A methionine in the target's C-terminal tail lies among several antibody side chains, between a largely nonpolar patch of sheet and the two glycines that end the chain. The target is the bacterial molybdopterin synthase sulfur carrier subunit, and the binder is an antibody Fv. All structures and binding effects described here are computed, not measured.

Target sequence: MDVLYFAWVRERIGLPKERIETTAATVAELVEELKAREERYEAAFADLSALRVAVDQELTDFDAPLAGVREVAFFPPMTGG

Starting Fv: VH: QVQLQESGPGLVKPSETLSLTCTVSGFSIDDGFWHWVRQAPGKGLEWLGVILNEKYPFYNTPFTSRLTISVDTSKNQFSLKLSSVTAADTAVYYCARFDDDGETHWGQGTLVTVSS VL: EIVLTQSPDFQSVTPKEKVTITCRASQSVDIYLHWYQQKPDQSPKLLIKHVTTLASGIPSRFSGSGSGTDFTLTINSLEAEDAATYYCQQSYGLLNTFGQGTKLEIK

This is the structural model for those sequences.
Amino acid sequence: MDVLYFAWVRERIGLPKERIETTAATVAELVEELKAREERYEAAFADLSALRVAVDQELTDFDAPLAGVREVAFFPPMTGG
Amino acid sequence: QVQLQESGPGLVKPSETLSLTCTVSGFSIDDGFWHWVRQAPGKGLEWLGVILNEKYPFYNTPFTSRLTISVDTSKNQFSLKLSSVTAADTAVYYCARFDDDGETHWGQGTLVTVSS
Amino acid sequence: EIVLTQSPDFQSVTPKEKVTITCRASQSVDIYLHWYQQKPDQSPKLLIKHVTTLASGIPSRFSGSGSGTDFTLTINSLEAEDAATYYCQQSYGLLNTFGQGTKLEIK
């Protein structure tokens, strides 16, 4: 699947997107997989309350299933300020 | 300095498509959160939607079937298309950039009137 | 959808008075609650971000407080230039929403 990073998440990860092969069943499991890779991922995903997620362009939560999913996007809350 | 300027027709006929463009200067359109907000005369602010960078739009629930937000990176512009308009879509339309470090940049707004 | 309800809708106030405007969210928005000022024929201007943080260039007579679902904008000593409409906005959900607005007029 494709994993996309936006705003400060992109800056902290250092990539706008990457192709990932995973057996994770949920977004939360994928996040734990990513955090185990390198310190930059652990730092980006340290506080999930500061993050939002979309699965195949639909806003969802970190419990969302990944079966058949083509892309996952991570970004901060979109602030007016 | 980031500057945003709305452009497009000020008069649109009922059932047609409202089309606006926001021209951005002082910052690259391929990085940021690019919003459309409108305000009917004498009414409050209504958030329409956002496009993340050039690729990832999200729309307010009432508009999901009628609203398209898109980017033209070669012109450093983002656009709004609202289909099947009625008099209820008469409003001042603002484009805006909302920053994750706390700054906001707004266009000056453009009035679009839906009338025969 | 997260609904923001402001109170009051309208207030006529005397200069130098303390003004309080409230915003109540239909569910928790954590710290992702912001305040805007809009004067007639102008674009909205950010006053306060993340409940309490003054935006750049905003006078210290403006302050924000609250948490979760109940939030307050305070103007400690109203000036004539503060006559405007004030909006709260949440960015906790991906679908941003604004409150209905509070119009302040000078007596």
């Amino acid at each position: 699947m494709d994993v996309l990073y936006f705003a400060w998440v992109r800056e902290r990860i250092g990539l706008p997107k990457e192709r990932i092969e995973t057996t994770a069943a949920t977004v939360a499991e994928l996040v734990e997989e990513l955090k185990a890779r390198e310190e930059r991922y652990e730092a980006a995903f340290a506080d999930l309350s500061a993050l939002r997620v979309a699965v195949d362009q639909e806003l969802t939560d970190f419990d969302a299933p990944l079966a058949g999913v083509r892309e996952v996007a991570f970004f901060p809350p979109m602030t007016g300020g | 300095q980031v500057q945003l300027q709305e452009s497009g027709p000020g008069l649109v006929k009922p059932s047609e498509t409202l089309s606006l463009t926001c021209t951005v200067s002082g910052f690259s359109i391929d990085d940021g959160f690019w919003h459309w907000v409108r305000q009917a005369p004498g009414k409050g602010l209504e958030w329409l939607g956002v496009i993340l960078n050039e690729k990832y739009p999200f729309y307010n629930t009432p508009f999901t079937s009628r609203l398209t937000i898109s980017v033209d990176t070669s012109k450093n512009q983002f656009s709004l298309k609202l289909s099947s308009v009625t008099a209820a879509d008469t409003a001042v339309y603002y484009c805006a950039r909302f920053d994750d470090d706390g700054e906001t940049h707004w266009g000056q707004g453009t009035l679009v009137t839906v009338s025969s | 959808e997260i609904v923001l309800t402001q109170s009051p809708d309208f207030q006529s106030v005397t200069p130098k008075e303390k003004v309080t405007i409230t915003c109540r969210a239909s569910q928790s928005v954590d710290i992702y609650l912001h305040w805007y000022q809009q004067k007639p024929d102008q674009s909205p201007k950010l006053l306060i971000k993340h409940v309490t943080t003054l935006a750049s260039g905003i006078p210290s007579r403006f302050s924000g407080s609250g948490s979760g679902t109940d939030f307050t904008l305070t103007i400690n000593s109203l000036e004539a230039e503060d006559a405007a409409t004030y909006y709260c906005q949440q960015s906790y959900g991906l679908l941003n929403t604004f409150g209905q607005g509070t119009k302040l007029e000078i007596k």

Numbering runs sequentially along each chain. Binder residues are marked heavy or light, and all others belong to the target. Each candidate is compared with the parent sequence, the best design so far.

The first candidate puts glycine in place of light Leu94, a CDR-L3 residue resting against Leu59. The swap is predicted to make the Fv a stronger binder. Glycine only grazes Leu59 and Met78, but light Tyr32 gains a hydrogen bond to the Ser49 backbone, so a more flexible loop may let the light chain settle better. This becomes the parent sequence.

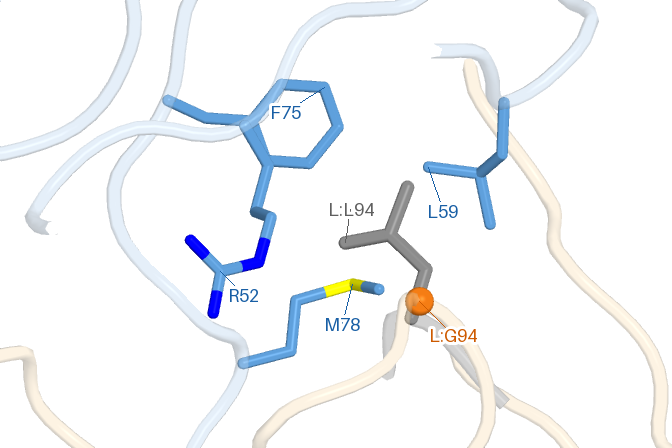
Glycine (orange) in place of light Leu94 (gray), with target Arg52, Leu59, Phe75 and Met78 in blue. Each close-up shows one of several predicted models, with close polar atoms joined by dashes; the text goes by what most predictions agree on, which may be fewer bonds.

Next comes histidine in place of heavy Tyr56, which reaches from CDR-H2 across Phe6, Ala54, Gln57, Glu71 and Ala73 and hydrogen-bonds to Glu71. Predicted binding deteriorates against the parent sequence. Histidine keeps that bond and still meets Phe6 and Gln57, but loses both alanines. Its smaller, more polar ring probably covers the sheet less well.

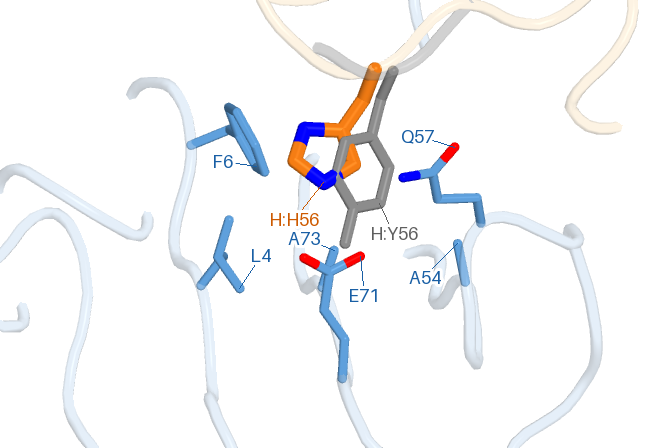
Histidine in place of heavy Tyr56, near Phe6, Ala54, Gln57, Glu71 and Ala73.

Heavy Asp100 in CDR-H3 touches Ala7 and Trp8 and hydrogen-bonds to the Trp8 backbone. If phenylalanine takes its place, binding is expected to weaken. The ring only brushes Trp8 and Gly81 and cannot supply the hydrogen bond, which likely explains the loss.

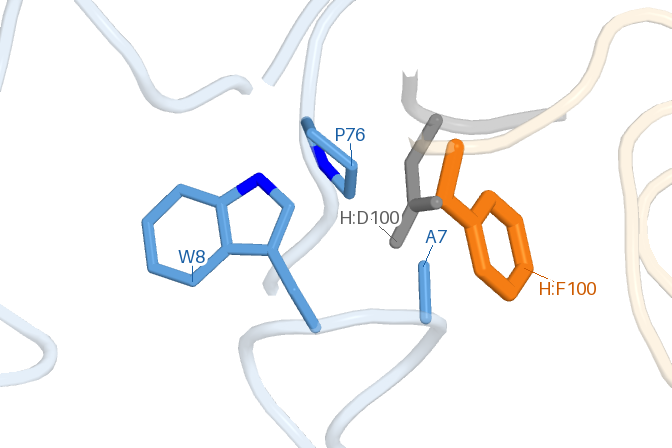
Phenylalanine in place of heavy Asp100, near Ala7, Trp8 and Pro76.

Another candidate has arginine in place of heavy Tyr56, the ring spanning the sheet from Phe6 to Glu71. This renders the Fv a far weaker binder in the model. Arginine forms a salt bridge with Glu71 and retains Phe6, while heavy His35 picks up Met78, but Ala54, Gln57 and Ala73 are lost. As with histidine, a polar link to Glu71 seems no substitute for broad coverage.

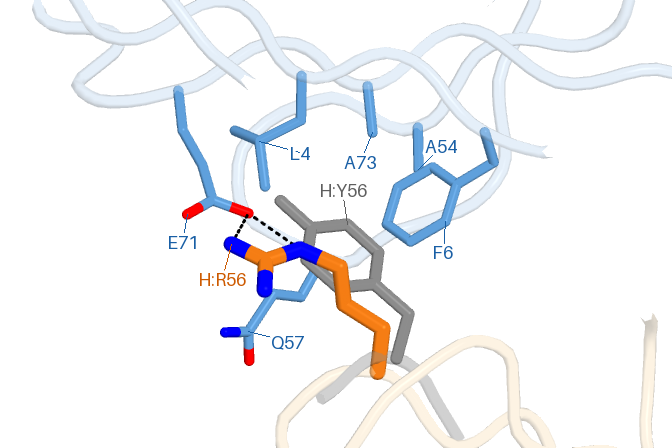
Arginine in place of heavy Tyr56, near Phe6, Ala54, Gln57, Glu71 and Ala73.

Methionine is tried in place of heavy Phe58, a CDR-H2 ring lying against Ala54, Leu59, Phe75 and Met78. Computed binding falls below that of the parent sequence. Methionine reaches only Phe75 and Met78. Heavy Tyr56 gains a hydrogen bond to the Gln57 backbone, while light Tyr32 loses its bond to Ser49. A flat ring apparently fills this hydrophobic patch better than a flexible chain.

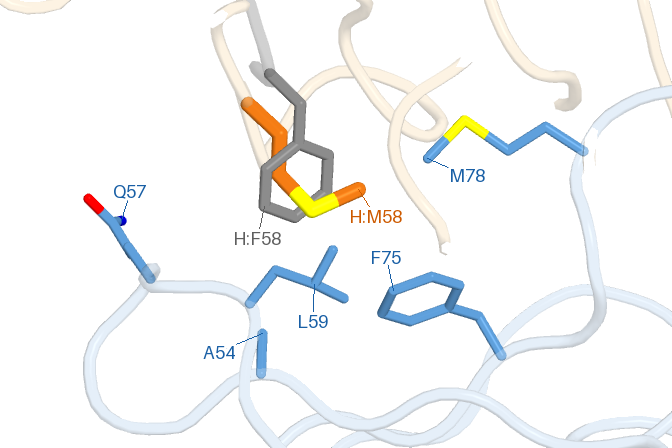
Methionine in place of heavy Phe58, near Ala54, Leu59, Phe75 and Met78.

Light Tyr32 in CDR-L1 leans on Pro77 and hydrogen-bonds to the Ser49 backbone. If phenylalanine replaces it, binding is predicted to weaken. The Pro77 contact survives, pointing to the missing hydroxyl and its bond as the likely cost.

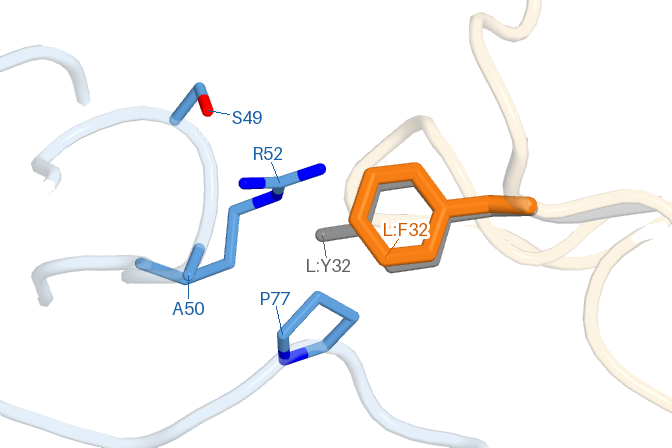
Phenylalanine in place of light Tyr32, near Ser49 and Pro77.

Histidine in place of light Gln89 alters a CDR-L3 contact with Gly80. The swap lowers predicted affinity. Histidine leaves Gly80 and scarcely reaches Thr79; light Tyr92 gains contact with Arg52, but light Tyr32 loses its Ser49 bond. The rigid ring may follow the tail less readily than glutamine.

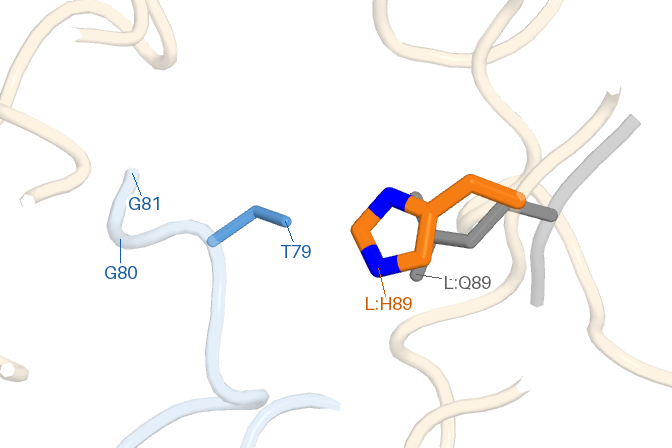
Histidine in place of light Gln89, near Thr79, Gly80 and Gly81.

Also in CDR-L3, valine goes in place of light Asn96, which only skims Met78, Thr79 and Gly80. Modelled binding holds steady. Valine keeps a faint contact with Met78, suggesting little was at stake in this setting, and the parent sequence retains asparagine.

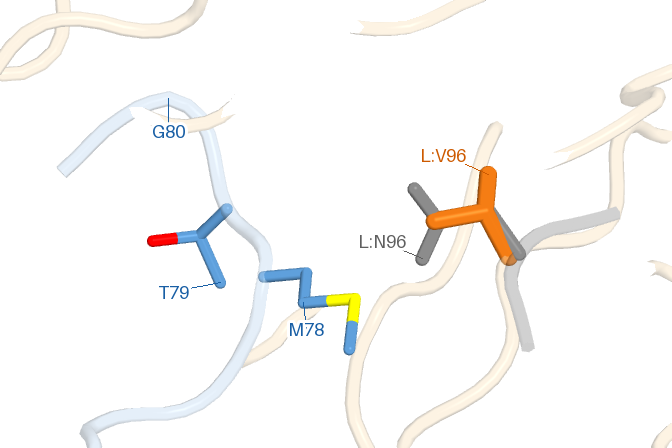
Valine in place of light Asn96, near Met78, Thr79 and Gly80.

Heavy Asn53 in CDR-H2 sits against Phe6. With methionine in its place, binding is expected to weaken. The Phe6 contact remains, but heavy Asp31 loses a salt bridge with Arg10. The longer side chain may disturb the neighboring loop.

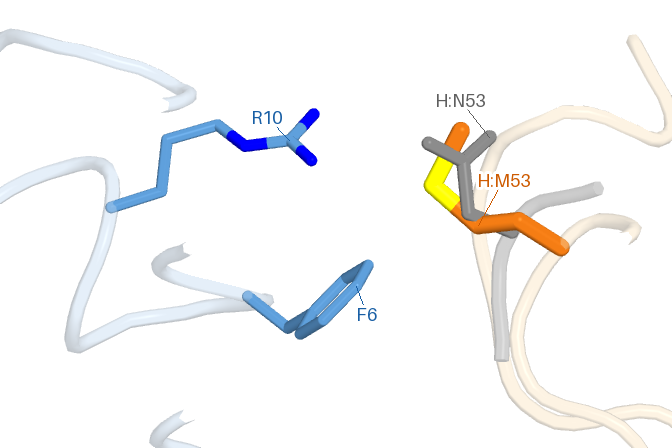
Methionine in place of heavy Asn53, near Phe6 and Arg10.

Serine in place of heavy Asn53 changes the same contact with Phe6. It makes the Fv a stronger predicted binder and joins the parent sequence. Serine also touches Phe6, so the contacts do not explain the gain, though the two swaps together suggest that this position prefers a small side chain.

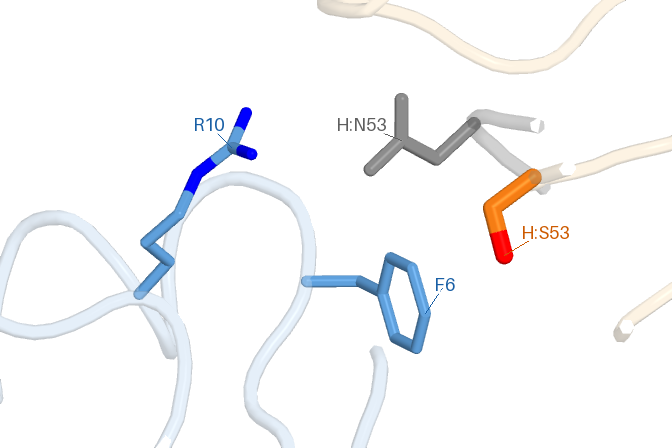
Serine in place of heavy Asn53, near Phe6 and Arg10.

The next swap is tyrosine in place of heavy Phe33, a CDR-H1 ring set among Ala7, Pro76 and Met78. Computed binding deteriorates. Tyrosine hydrogen-bonds to the Pro76 backbone and touches Pro76, Pro77 and Met78, while the heavy Asp30 backbone gains a bond to Arg10. Contact with Ala7 disappears, however, and that loss or the cost of burying a hydroxyl may outweigh the new bonds.

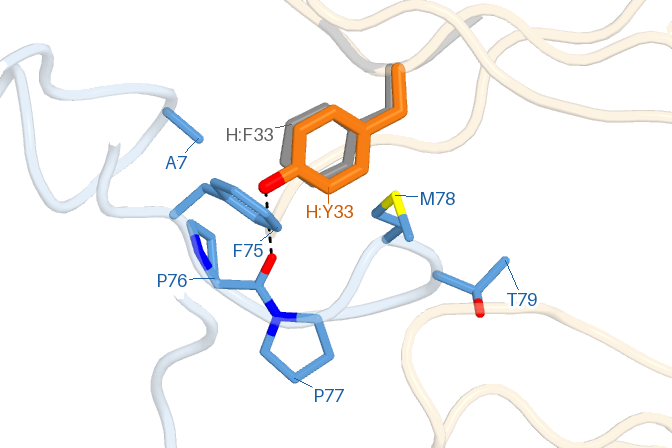
Tyrosine in place of heavy Phe33, near Ala7, Pro76, Pro77 and Met78.

Heavy Phe98 in CDR-H3 rests against Thr79. If glycine is introduced in its place, binding is predicted to improve. Glycine hardly touches Thr79 and Gly80, but heavy His35 now hydrogen-bonds to the Thr79 backbone and contacts Gly80 and Gly81. Removing the ring probably makes room for the tail between the heavy and light domains. The swap is carried forward.

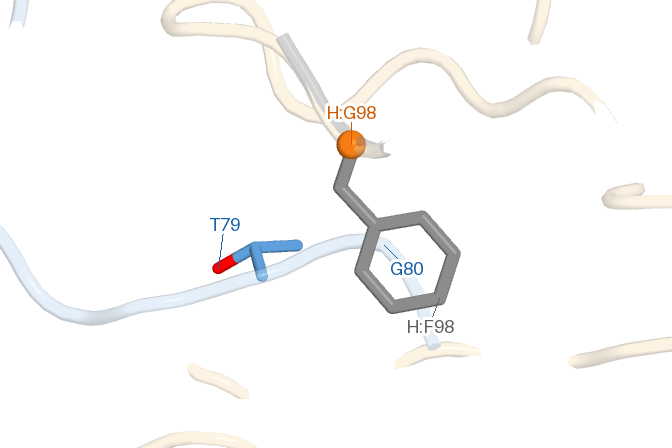
Glycine in place of heavy Phe98, near Thr79 and Gly80.

Glutamate in place of heavy His35 changes the CDR-H1 residue now engaging Thr79, Gly80 and Gly81. It renders the modelled Fv a much weaker binder. Glutamate retains only Gly81, light Gln89 loses a hydrogen bond to the Gly81 backbone, and light Ser91 loses both its bond and its packing with Thr79. A negative charge near the target's terminal carboxylate plausibly unseats the tail.

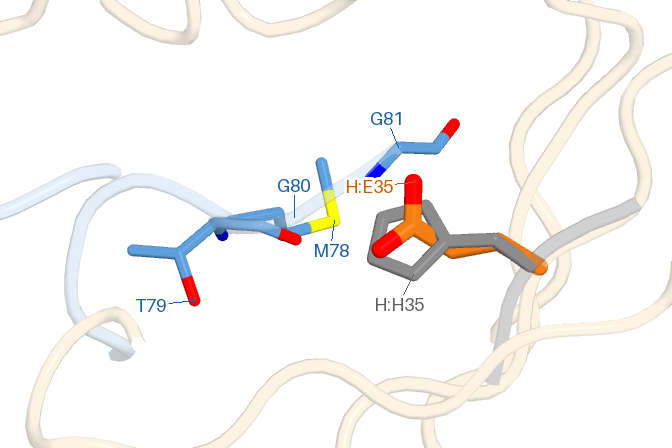
Glutamate in place of heavy His35, near Thr79, Gly80 and Gly81.

Aspartate is tried in place of heavy Glu103, a CDR-H3 residue with no lasting target contact. Predicted binding is level with the parent sequence. Aspartate keeps the charge and likewise makes no stable contact, which probably explains the tie. Glutamate stays.

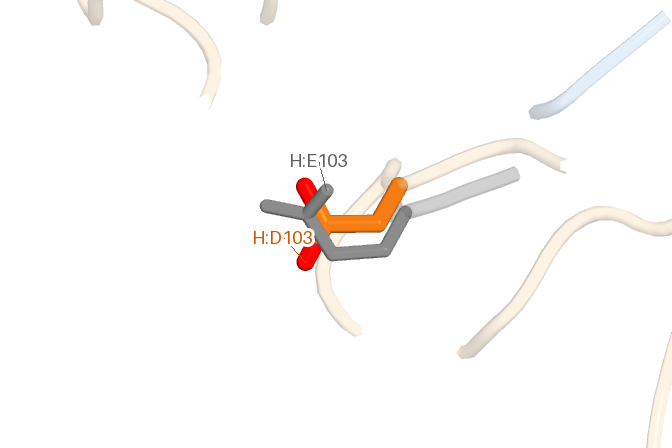
Aspartate in place of heavy Glu103, with no target residue near enough to draw.

Heavy Lys55 in CDR-H2 lies against Gln57. If arginine takes its place, binding is expected to stay about the same. Arginine keeps that contact and adds a salt bridge with Glu71, whose benefit may be offset by the cost of stripping water from the charges. Lysine is retained.

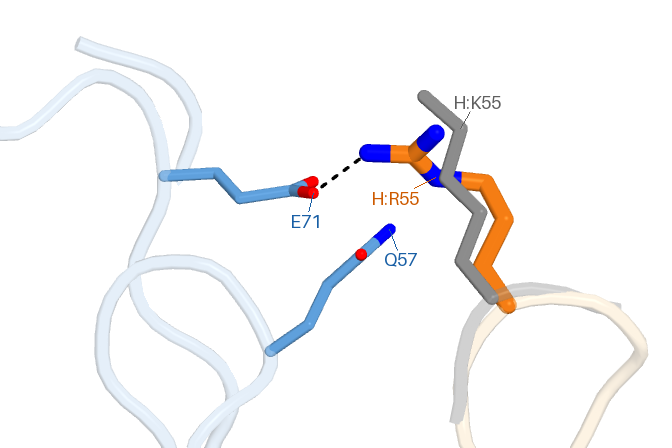
Arginine in place of heavy Lys55, near Gln57 and Glu71.

The best design overall has glycine in place of light Leu94, serine in place of heavy Asn53 and glycine in place of heavy Phe98. It is predicted to bind far better than the starting Fv, and its interface is modelled with confidence.

Final Fv: VH: QVQLQESGPGLVKPSETLSLTCTVSGFSIDDGFWHWVRQAPGKGLEWLGVILSEKYPFYNTPFTSRLTISVDTSKNQFSLKLSSVTAADTAVYYCARGDDDGETHWGQGTLVTVSS VL: EIVLTQSPDFQSVTPKEKVTITCRASQSVDIYLHWYQQKPDQSPKLLIKHVTTLASGIPSRFSGSGSGTDFTLTINSLEAEDAATYYCQQSYGGLNTFGQGTKLEIK

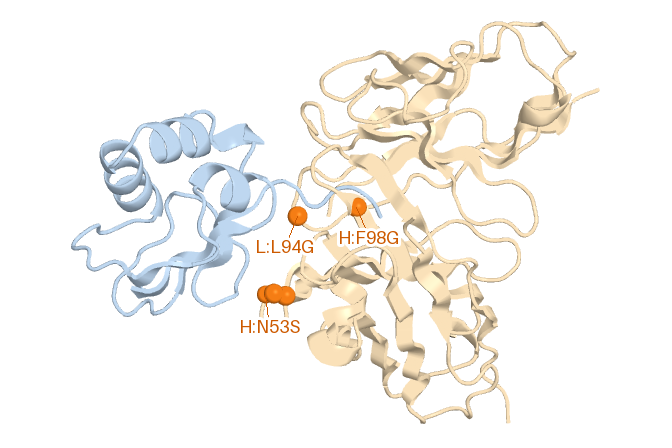
The final complex, with the target pale blue, the binder pale orange and the changed side chains as orange spheres.

Against this target, the predictions favor broad aromatic coverage of the sheet and Met78: tyrosine at heavy 56 and phenylalanine at heavy 58 and heavy 33, alongside nonpolar heavy Val50 and heavy Leu52. They also favor heavy Asp100 bonding to the Trp8 backbone, and tyrosine over phenylalanine at light 32, although its Ser49 bond is absent from the final model.

The tail appears to need space and polar partners, with glycine at heavy 98 making room and heavy His35, light Gln89 and light Ser91 supplying hydrogen bonds. Small residues are also preferred at light 94 and heavy 53. The predictions argue against bulk at those small positions, negative charge beside the end of the tail, and giving up aromatic packing for an extra salt bridge or hydrogen bond.